# Fitting a minibinder to a Lactobacillaceae oxidase family protein

Two helical stretches, the loop between them and parts of the neighbouring strands form the surface this binder covers. They belong to a pyridoxamine 5'-phosphate oxidase family protein from Lactobacillaceae, which the 74-residue minibinder meets with its second and third helices.

Target: MRRTDRELTDISQIKSILADAEVIHLGIRTDCYPYVVPTNYGYEFDTNNQLTLYIHGAPVGHKRDLIAEDGRVGFAIDTDGQVLNPKDPDHDTPSFKYRSVMGYGDAKLVDDLDQKRYALQRIALHEVGHEWSNLPDAAVEHVGIIQITVNQFTAKANPGDSQKYVQN

Starting design: MKYYEDVLSSLLERDFPEEFKEMLRFLRDAVRAVKKEIEEEGLGDTEEGKRRFEKAARFLINMYETEYELTVAQ

A model of the two together, with the target as the first chain:
Amino acid sequence: MRRTDRELTDISQIKSILADAEVIHLGIRTDCYPYVVPTNYGYEFDTNNQLTLYIHGAPVGHKRDLIAEDGRVGFAIDTDGQVLNPKDPDHDTPSFKYRSVMGYGDAKLVDDLDQKRYALQRIALHEVGHEWSNLPDAAVEHVGIIQITVNQFTAKANPGDSQKYVQN
Amino acid sequence: MKYYEDVLSSLLERDFPEEFKEMLRFLRDAVRAVKKEIEEEGLGDTEEGKRRFEKAARFLINMYETEYELTVAQ
């Protein structure tokens, strides 16, 4: 039986991972090796717990060209990474604390100015706690936005048993 | 905190199109507003305030860096 003791199914715990993490590792398809880019993100869940991710970057470039040709992407978001040392090394081995969300979805390039402004606000709110609701049109026009509709995500965590591991 | 403001002010003295200068003025004003907010919270001389300011300033500048080839914080 596969290890299920680290799987998270509670949506509130999954939402807390997205709120606490800062970097998405985005996997983009190419005709050869997979291309992986770490970047900042914004996000939202709708009333059905559908996840949308928002990425900003240059308004033109190779990443955008790849997504325009094939928008299927993978992603991983993680936080809390820490080596855990056992209190009793004769009976327990080192472990690794983490919380992660991973999955895949369909990316698209956003062109509409109001949709880009909304995406930037979601990214800024998540990353720095500030929406900048009055971004001028010129500022919004010069940013490239990628929106990801997430088709599937799973989550895993190892919080570490405080009875077994030294806490830092 | 002053580094980002000084860079943006220096860029505004250069011969760029007015549309780009309007964006630079917005960025400078936004950086100043973040600094003021942190100082009003009493965090201006703390590591937390410095970290918070750096994060916001980097987000603002990185949003446009590749489009306009800004050299700050590479």
């Amino acid at each position: 039986m596969r290890r299920t003791d680290r799987e998270l199914t509670d949506i509130s715990q999954i939402k807390s991972i997205l709120a606490d993490a800062e970097v998405i590792h985005l996997g983009i398809r190419t005709d050869c090796y997979p291309y992986v880019v770490p970047t900042n993100y914004g996000y939202e869940f709708d009333t059905n717990n559908q996840l949308t991710l928002y990425i900003h970057g240059a308004p033109v470039g190779h990443k955008r060209d790849l997504i325009a040709e094939d928008g299927r992407v993978g992603f991983a978001i993680d936080t809390d990474g820490q080596v855990l040392n056992p209190k009793d090394p004769d009976h327990d081995t080192p472990s690794f604390k983490y919380r992660s969300v991973m999955g895949y979805g369909d990316a698209k390039l956003v062109d509409d100015l109001d949709q880009k402004r909304y995406a930037l606000q979601r990214i800024a709110l998540h990353e720095v706690g500030h929406e900048w609701s009055n971004l001028p049109d010129a500022a919004v026009e010069h940013v490239g936005i990628i929106q990801i509709t997430v088709n599937q995500f799973t989550a895993k965590a190892n919080p570490g048993d405080s009875q077994k591991y030294v806490q830092n | 905190m002053k580094y980002y403001e000084d860079v943006l002010s220096s860029l505004l003295e250069r011969d760029f199109p007015e549309e780009f200068k309007e964006m630079l003025r917005f960025l400078r004003d936004a950086v100043r507003a973040v600094k003021k907010e942190i100082e009003e919270e009493g965090l201006g001389d703390t590591e937390e305030g410095k970290r918070r300011f750096e994060k916001a300033a980097r987000f603002l500048i990185n949003m446009y860096e590749t489009e306009y080839e800004l050299t700050v914080a590479q």

Each round mutates the working design, the best binder so far. All structures and binding outcomes here are computed, not measured. Mutations are always in the binder, and residues numbered above 74 are always the target's.

## Round 1: F59L

Is there any binding penalty from F59L?

Result: None; the prediction is a bonus.

On helix 3, Phe59 rests against target Ile123, Ala124, Val128 and Trp132. Leucine keeps Ile123 and Trp132, trading the others for target Asn40 and Glu127. The binder shifts, moving its Phe26 onto Ala138 and His142, so the smaller side chain may let both helices settle better. F59L joins the working design.

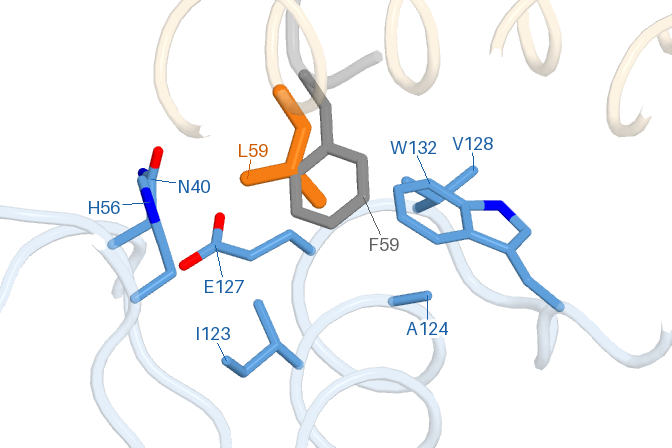
F59L among target Ile123, Glu127 and Trp132, with the old side chain gray, the new one orange and target residues blue. These views use one predicted model apiece and draw its polar contacts as dashes; a bond that most other predictions lack is treated as absent in the text.

## Round 2: A33L and E41M

What is the net effect of A33L with E41M?

Result: A net loss in predicted binding.

On helix 2, Leu33 adds target Asn134 to alanine's contact with Leu135, and Met41 leans on His130, which glutamate only grazed. Elsewhere, binder Tyr64 loses its packing against Ala139. Neither mutation can be blamed alone.

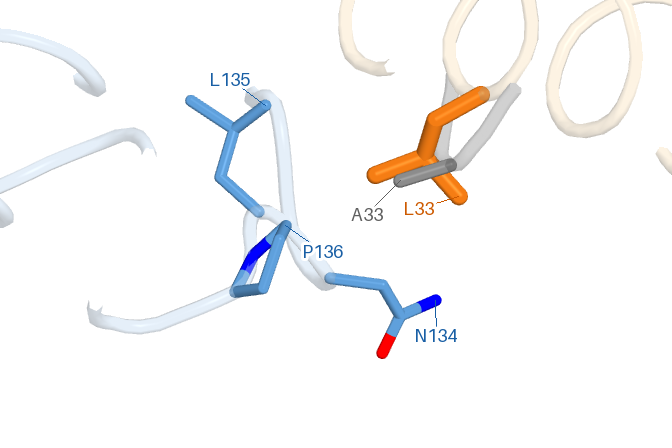
A33L beside target Asn134, Leu135 and Pro136.

## Round 3: E37S

Does E37S tighten or loosen the modelled complex?

Result: It loosens it greatly.

From helix 2, Glu37 hydrogen-bonds to the target loop, reaching the backbone of Ser133 and Asn134 and the Asn134 side chain. Serine is probably too short to do so, though the variant cannot be placed reliably.

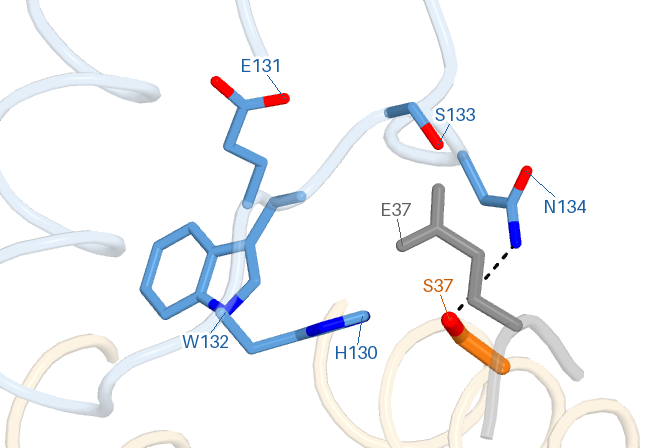
E37S facing the target loop from His130 to Asn134.

## Round 4: E37H

Does E37H leave binding unchanged?

Result: No, predicted binding drops sharply.

No dependable arrangement emerges. Histidine is longer than serine, but its ring plausibly cannot reproduce the loop hydrogen bonds of glutamate's carboxylate.

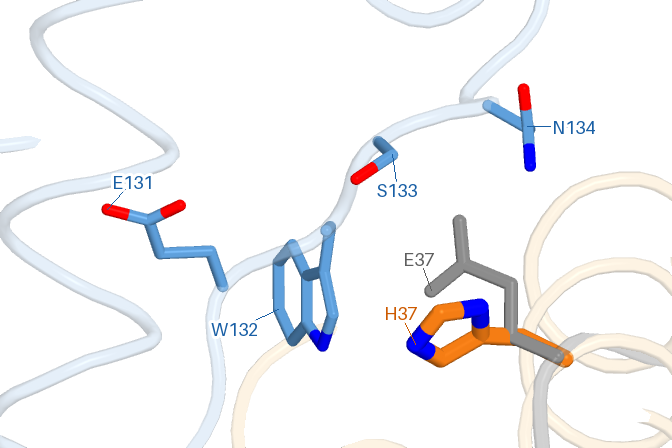
E37H laid onto the earlier pose, near target Ser133 and Asn134.

## Round 5: A33G and A56M

Is A33G with A56M beneficial, detrimental or neutral?

Result: Strongly detrimental in the model.

Binder Ala33 touches Leu135, while Ala56 on helix 3 sits against Val128 and Trp132. The new contacts are uncertain: glycine may destabilize helix 2, or methionine may crowd the target.

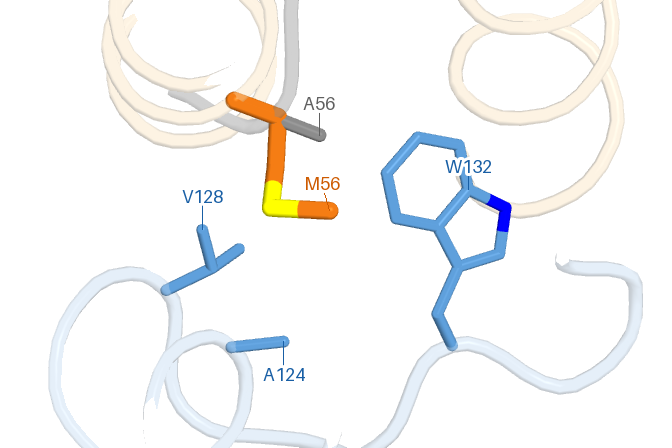
A56M near target Ala124, Val128 and Trp132.

## Round 6: A33G and L59K

Do A33G and L59K carry a binding penalty?

Result: Yes, a large predicted one.

Glycine removes the methyl group touching Leu135, and lysine brings a charge where leucine met Ile123 and Trp132. Burying it could be costly despite nearby Glu127, but there is no trustworthy structure to check.

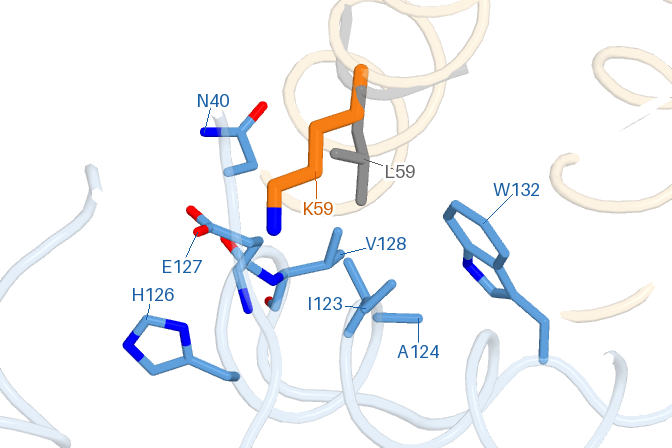
L59K laid onto the earlier pose, among target Ile123, Glu127 and Trp132.

## Round 7: A56L and L59Y

What do A56L and L59Y do to binding overall?

Result: They bring a large computed loss.

Both original side chains touch Trp132 from successive turns of helix 3. Enlarging them together may overfill that space, and the model finds no convincing fit.

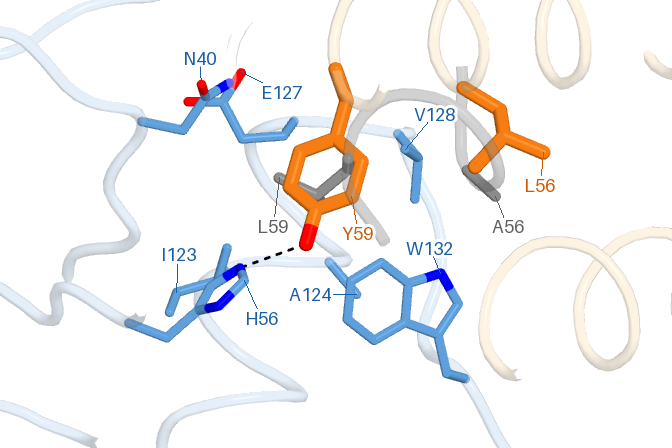
L59Y and A56L around target Ile123, Val128 and Trp132.

## Round 8: S9N and Y64F

Do S9N and Y64F make the modelled complex tighter or looser?

Result: Much looser.

Ser9, on helix 1, has no stable target contact. Tyr64, on helix 3, lies against Ala139, His142 and Val143 and hydrogen-bonds to the Ala139 backbone. Its lost hydroxyl is the likelier culprit, but the new placement is uncertain and S9N may contribute.

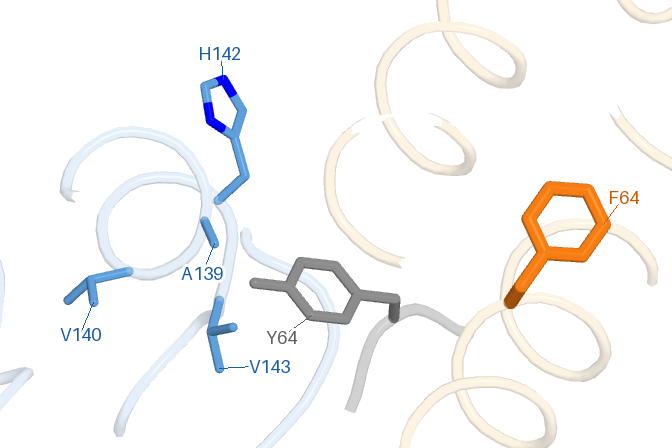
Y64F laid onto the earlier pose, beside target Ala139, His142 and Val143.

## Round 9: L59E

Is binding the same after L59E?

Result: No, it is predicted to fall steeply.

The variant has no clear docking position. Glutamate probably suits leucine's nonpolar partners, Ile123 and Trp132, poorly, and it may also repel Glu127.

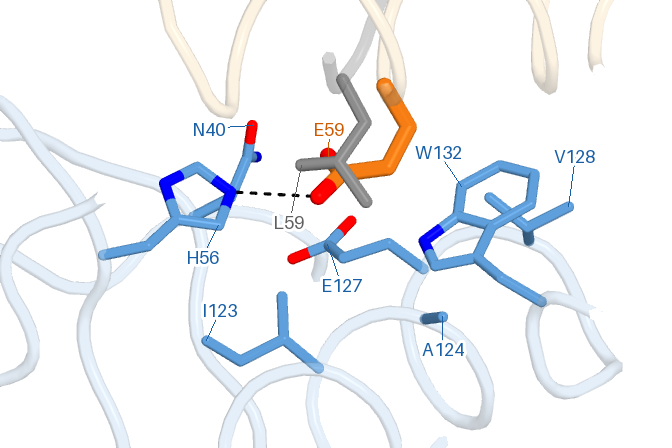
L59E among target Ile123, Glu127 and Trp132.

## Round 10: F26G and E48Y

Which label fits F26G with E48Y: beneficial, detrimental or neutral?

Result: Detrimental, by prediction.

On helix 2, Phe26 covers Ala138 and His142, whereas glycine merely brushes Ala139. On helix 3, Tyr48 turns a faint contact with His130 into a hydrogen bond. That apparently cannot offset the lost packing or a floppier helix.

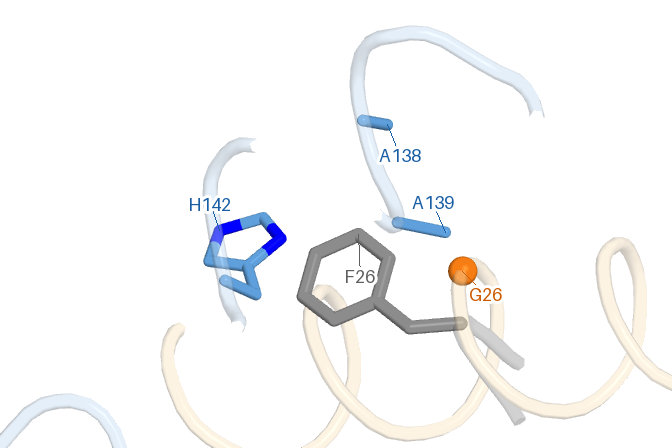
F26G opposite target Ala138, Ala139 and His142.

## Round 11: A33Y

Does A33Y cost any binding?

Result: Yes, the model shows a penalty.

Tyrosine keeps the Leu135 contact, touches Asn134 and hydrogen-bonds to its backbone. However, the binder shifts: despite new contacts elsewhere, its Glu37 loses the Ser133 backbone bond and its Met63 leaves Leu120 and Trp132. The bulky ring seems to displace more useful interactions.

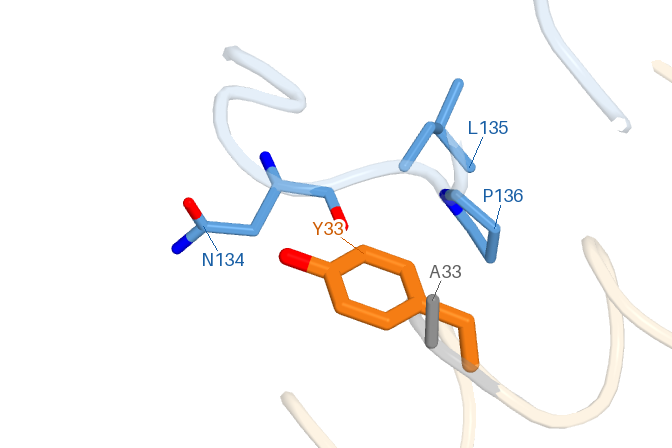
A33Y beside target Asn134, Leu135 and Pro136.

## Round 12: A33H and E41T

What is the net effect of A33H with E41T?

Result: A heavy loss in expected binding.

Binder Ala33 meets Leu135 and Glu41 skims His130, but their replacements cannot be located with confidence. Histidine may be too bulky beside the loop, although threonine could also weaken helix 2.

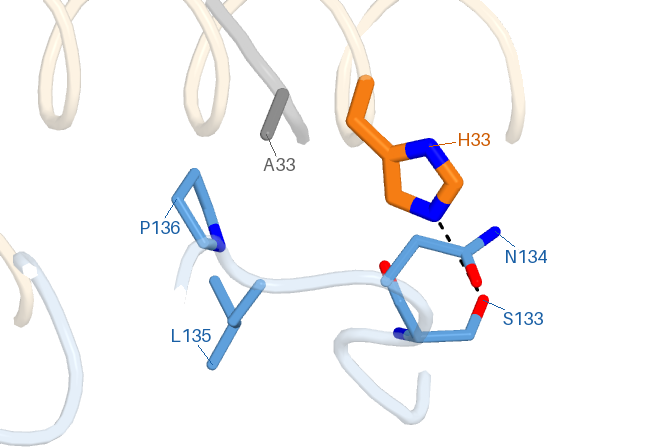
A33H along the target loop from Ser133 to Pro136.

## Round 13: E41M and M63T

Do E41M and M63T tighten or loosen the complex?

Result: Neither; modelled binding is about the same.

On helix 3, Met63 nestles among target His56, Leu120, Ile123, Trp132 and Val143. Threonine instead hydrogen-bonds to target His56, touches target Gly57 and pairs backbones with target Ala58. These contacts, along with binder Met41 settling against His130, may compensate for the lost hydrophobic packing. The pair is not kept.

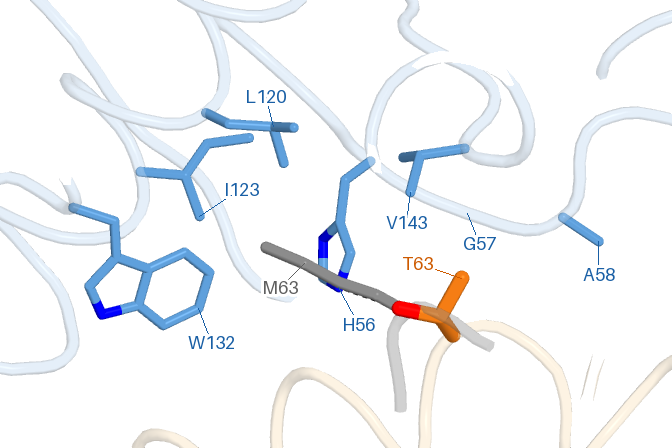
M63T among target His56, Gly57, Ala58 and Trp132.

## Round 14: L59I and N62E

Do L59I and N62E leave binding unchanged?

Result: No, computed binding goes down.

Isoleucine retains only Trp132 from leucine's partners, and Glu62 on helix 3 loses asparagine's light contact with target Asn40 and His56. The binder shifts, taking its Ala33 off Leu135. Branching nearer the backbone may fit position 59 poorly, though N62E could share responsibility.

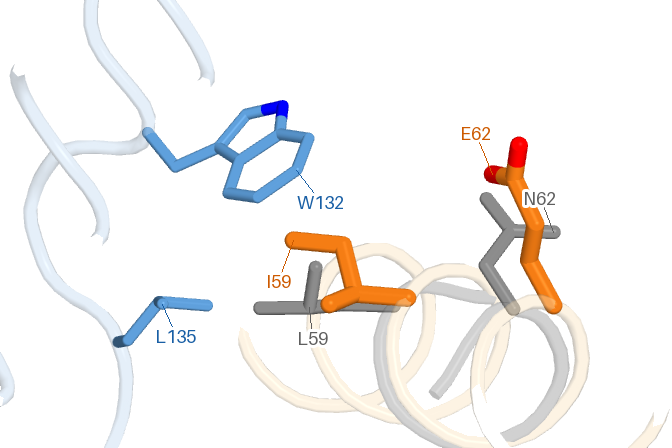
L59I and N62E with target Trp132 and Leu135, the old binder laid onto the new pose.

## Round 15: E48L and K55V

Is E48L with K55V beneficial, detrimental or neutral?

Result: Highly detrimental to predicted binding.

On helix 3, Glu48 hardly reaches His130, while Lys55 lies against Val128. Valine may lack lysine's reach, but without a reliable new structure, the contacts do not explain so large a loss.

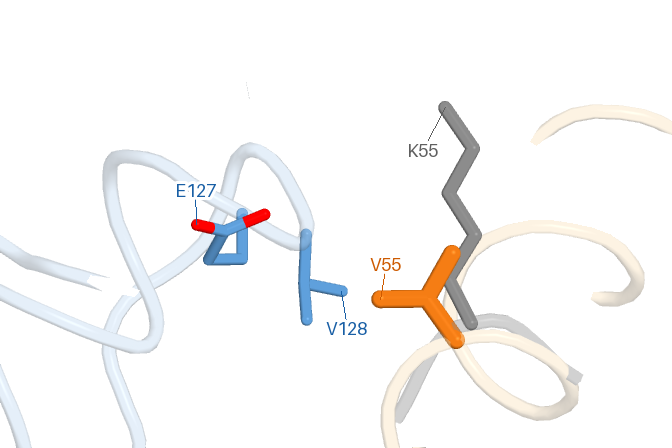
K55V laid onto the earlier pose, beside target Glu127 and Val128.

## Round 16: E37I and R52A

Is there a penalty for E37I with R52A?

Result: Yes, a severe one in the model.

Isoleucine cannot make glutamate's hydrogen bonds to the loop. On helix 3, alanine removes an arginine that touches Val128 and hydrogen-bonds to His130. The new geometry is unresolved, but rounds 3 and 4 suggest that losing binder Glu37 could suffice.

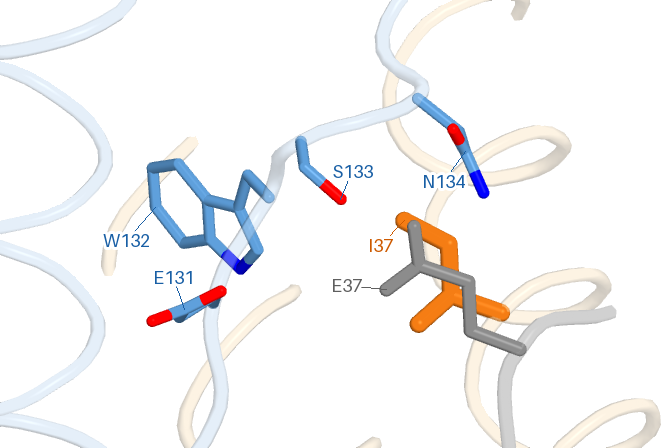
E37I facing target Trp132, Ser133 and Asn134.

## Round 17: F26I and R52I

What is the net effect of F26I with R52I?

Result: A net gain in predicted binding.

Binder Ile26 keeps Ala138 and His142 and adds Ala139, suggesting that a compact hydrophobic group suits these small alanines. Binder Ile52 still touches His130 but gives up the hydrogen bond and Val128. Meanwhile, binder Ala33 moves from Leu135 to Pro136, and Leu59 leaves Ile123. Both mutations enter the working design, their separate contributions unknown.

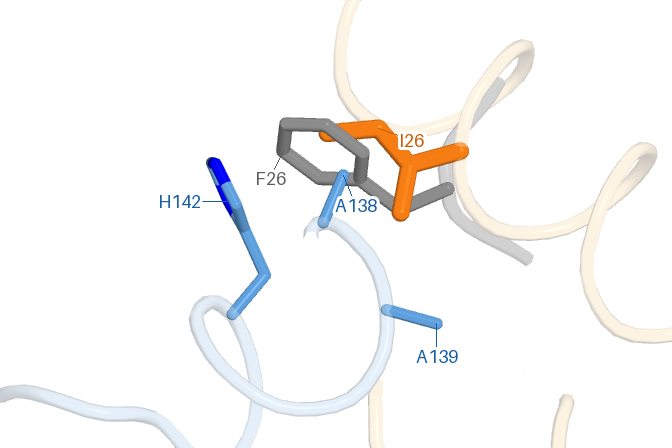
F26I opposite target Ala138, Ala139 and His142.

## Round 18: I38L and A56S

Do I38L and A56S tighten or loosen the modelled complex?

Result: They tighten it.

On helix 2, Leu38 reaches His130, where isoleucine had no lasting contact. Binder Ser56 exchanges alanine's Val128 contact for packing and a hydrogen bond with Trp132, plausibly because it adds a hydroxyl with little bulk. Binder Ile52 also reaches Val128. Either mutation could drive the gain, and both are kept.

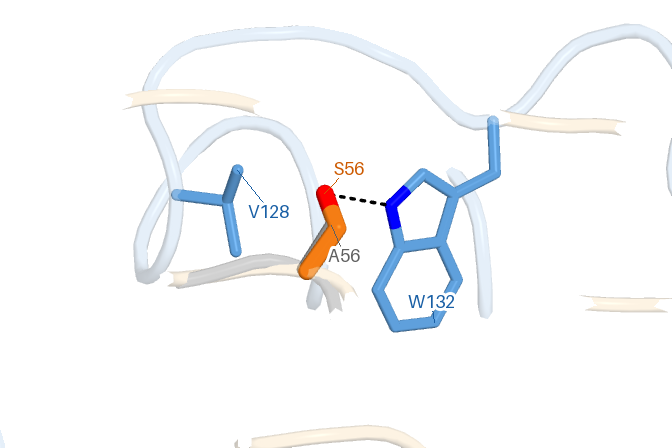
A56S beside target Val128 and Trp132.

## The final design

The best design carries F26I, I38L, R52I, A56S and F59L. It is predicted to bind far better than the start, with a confidently modelled interface.

Final sequence: MKYYEDVLSSLLERDFPEEFKEMLRILRDAVRAVKKELEEEGLGDTEEGKRIFEKSARLLINMYETEYELTVAQ

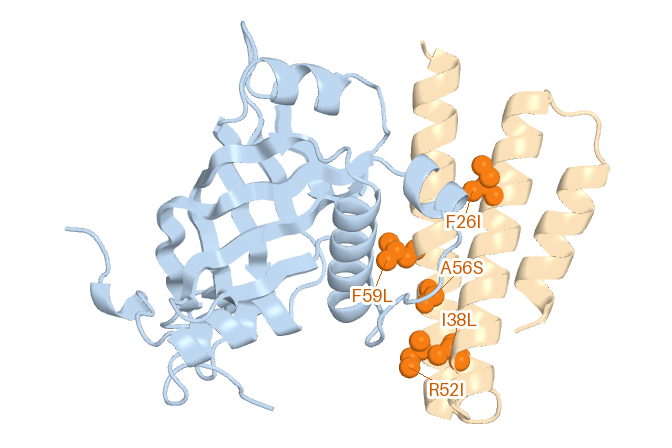
The final complex, with the target pale blue, the binder pale orange and the mutated side chains as orange spheres.

## What this target wants

The predictions favor a mostly hydrophobic collar around target Trp132, made of binder Val34, Leu59, Leu60 and Met63, with small Ser56 supplying a hydrogen bond. Along the target loop, they favor binder Glu37 for hydrogen bonding, alanine at 33, and Leu38 and Ile52 against His130. Binder Ile26 and Tyr64 cover the patch around Ala139 and His142, with tyrosine also bonding to the backbone.

The clearest computed warnings are against replacing binder Glu37, putting glutamate at 59 or putting tyrosine at 33. Paired mutations more tentatively discourage bulk at 56, glycine at 26 or 33, other substitutes for Leu59, and losing Lys55 or the Tyr64 hydroxyl. Binder position 63 appears more tolerant, accepting threonine alongside E41M.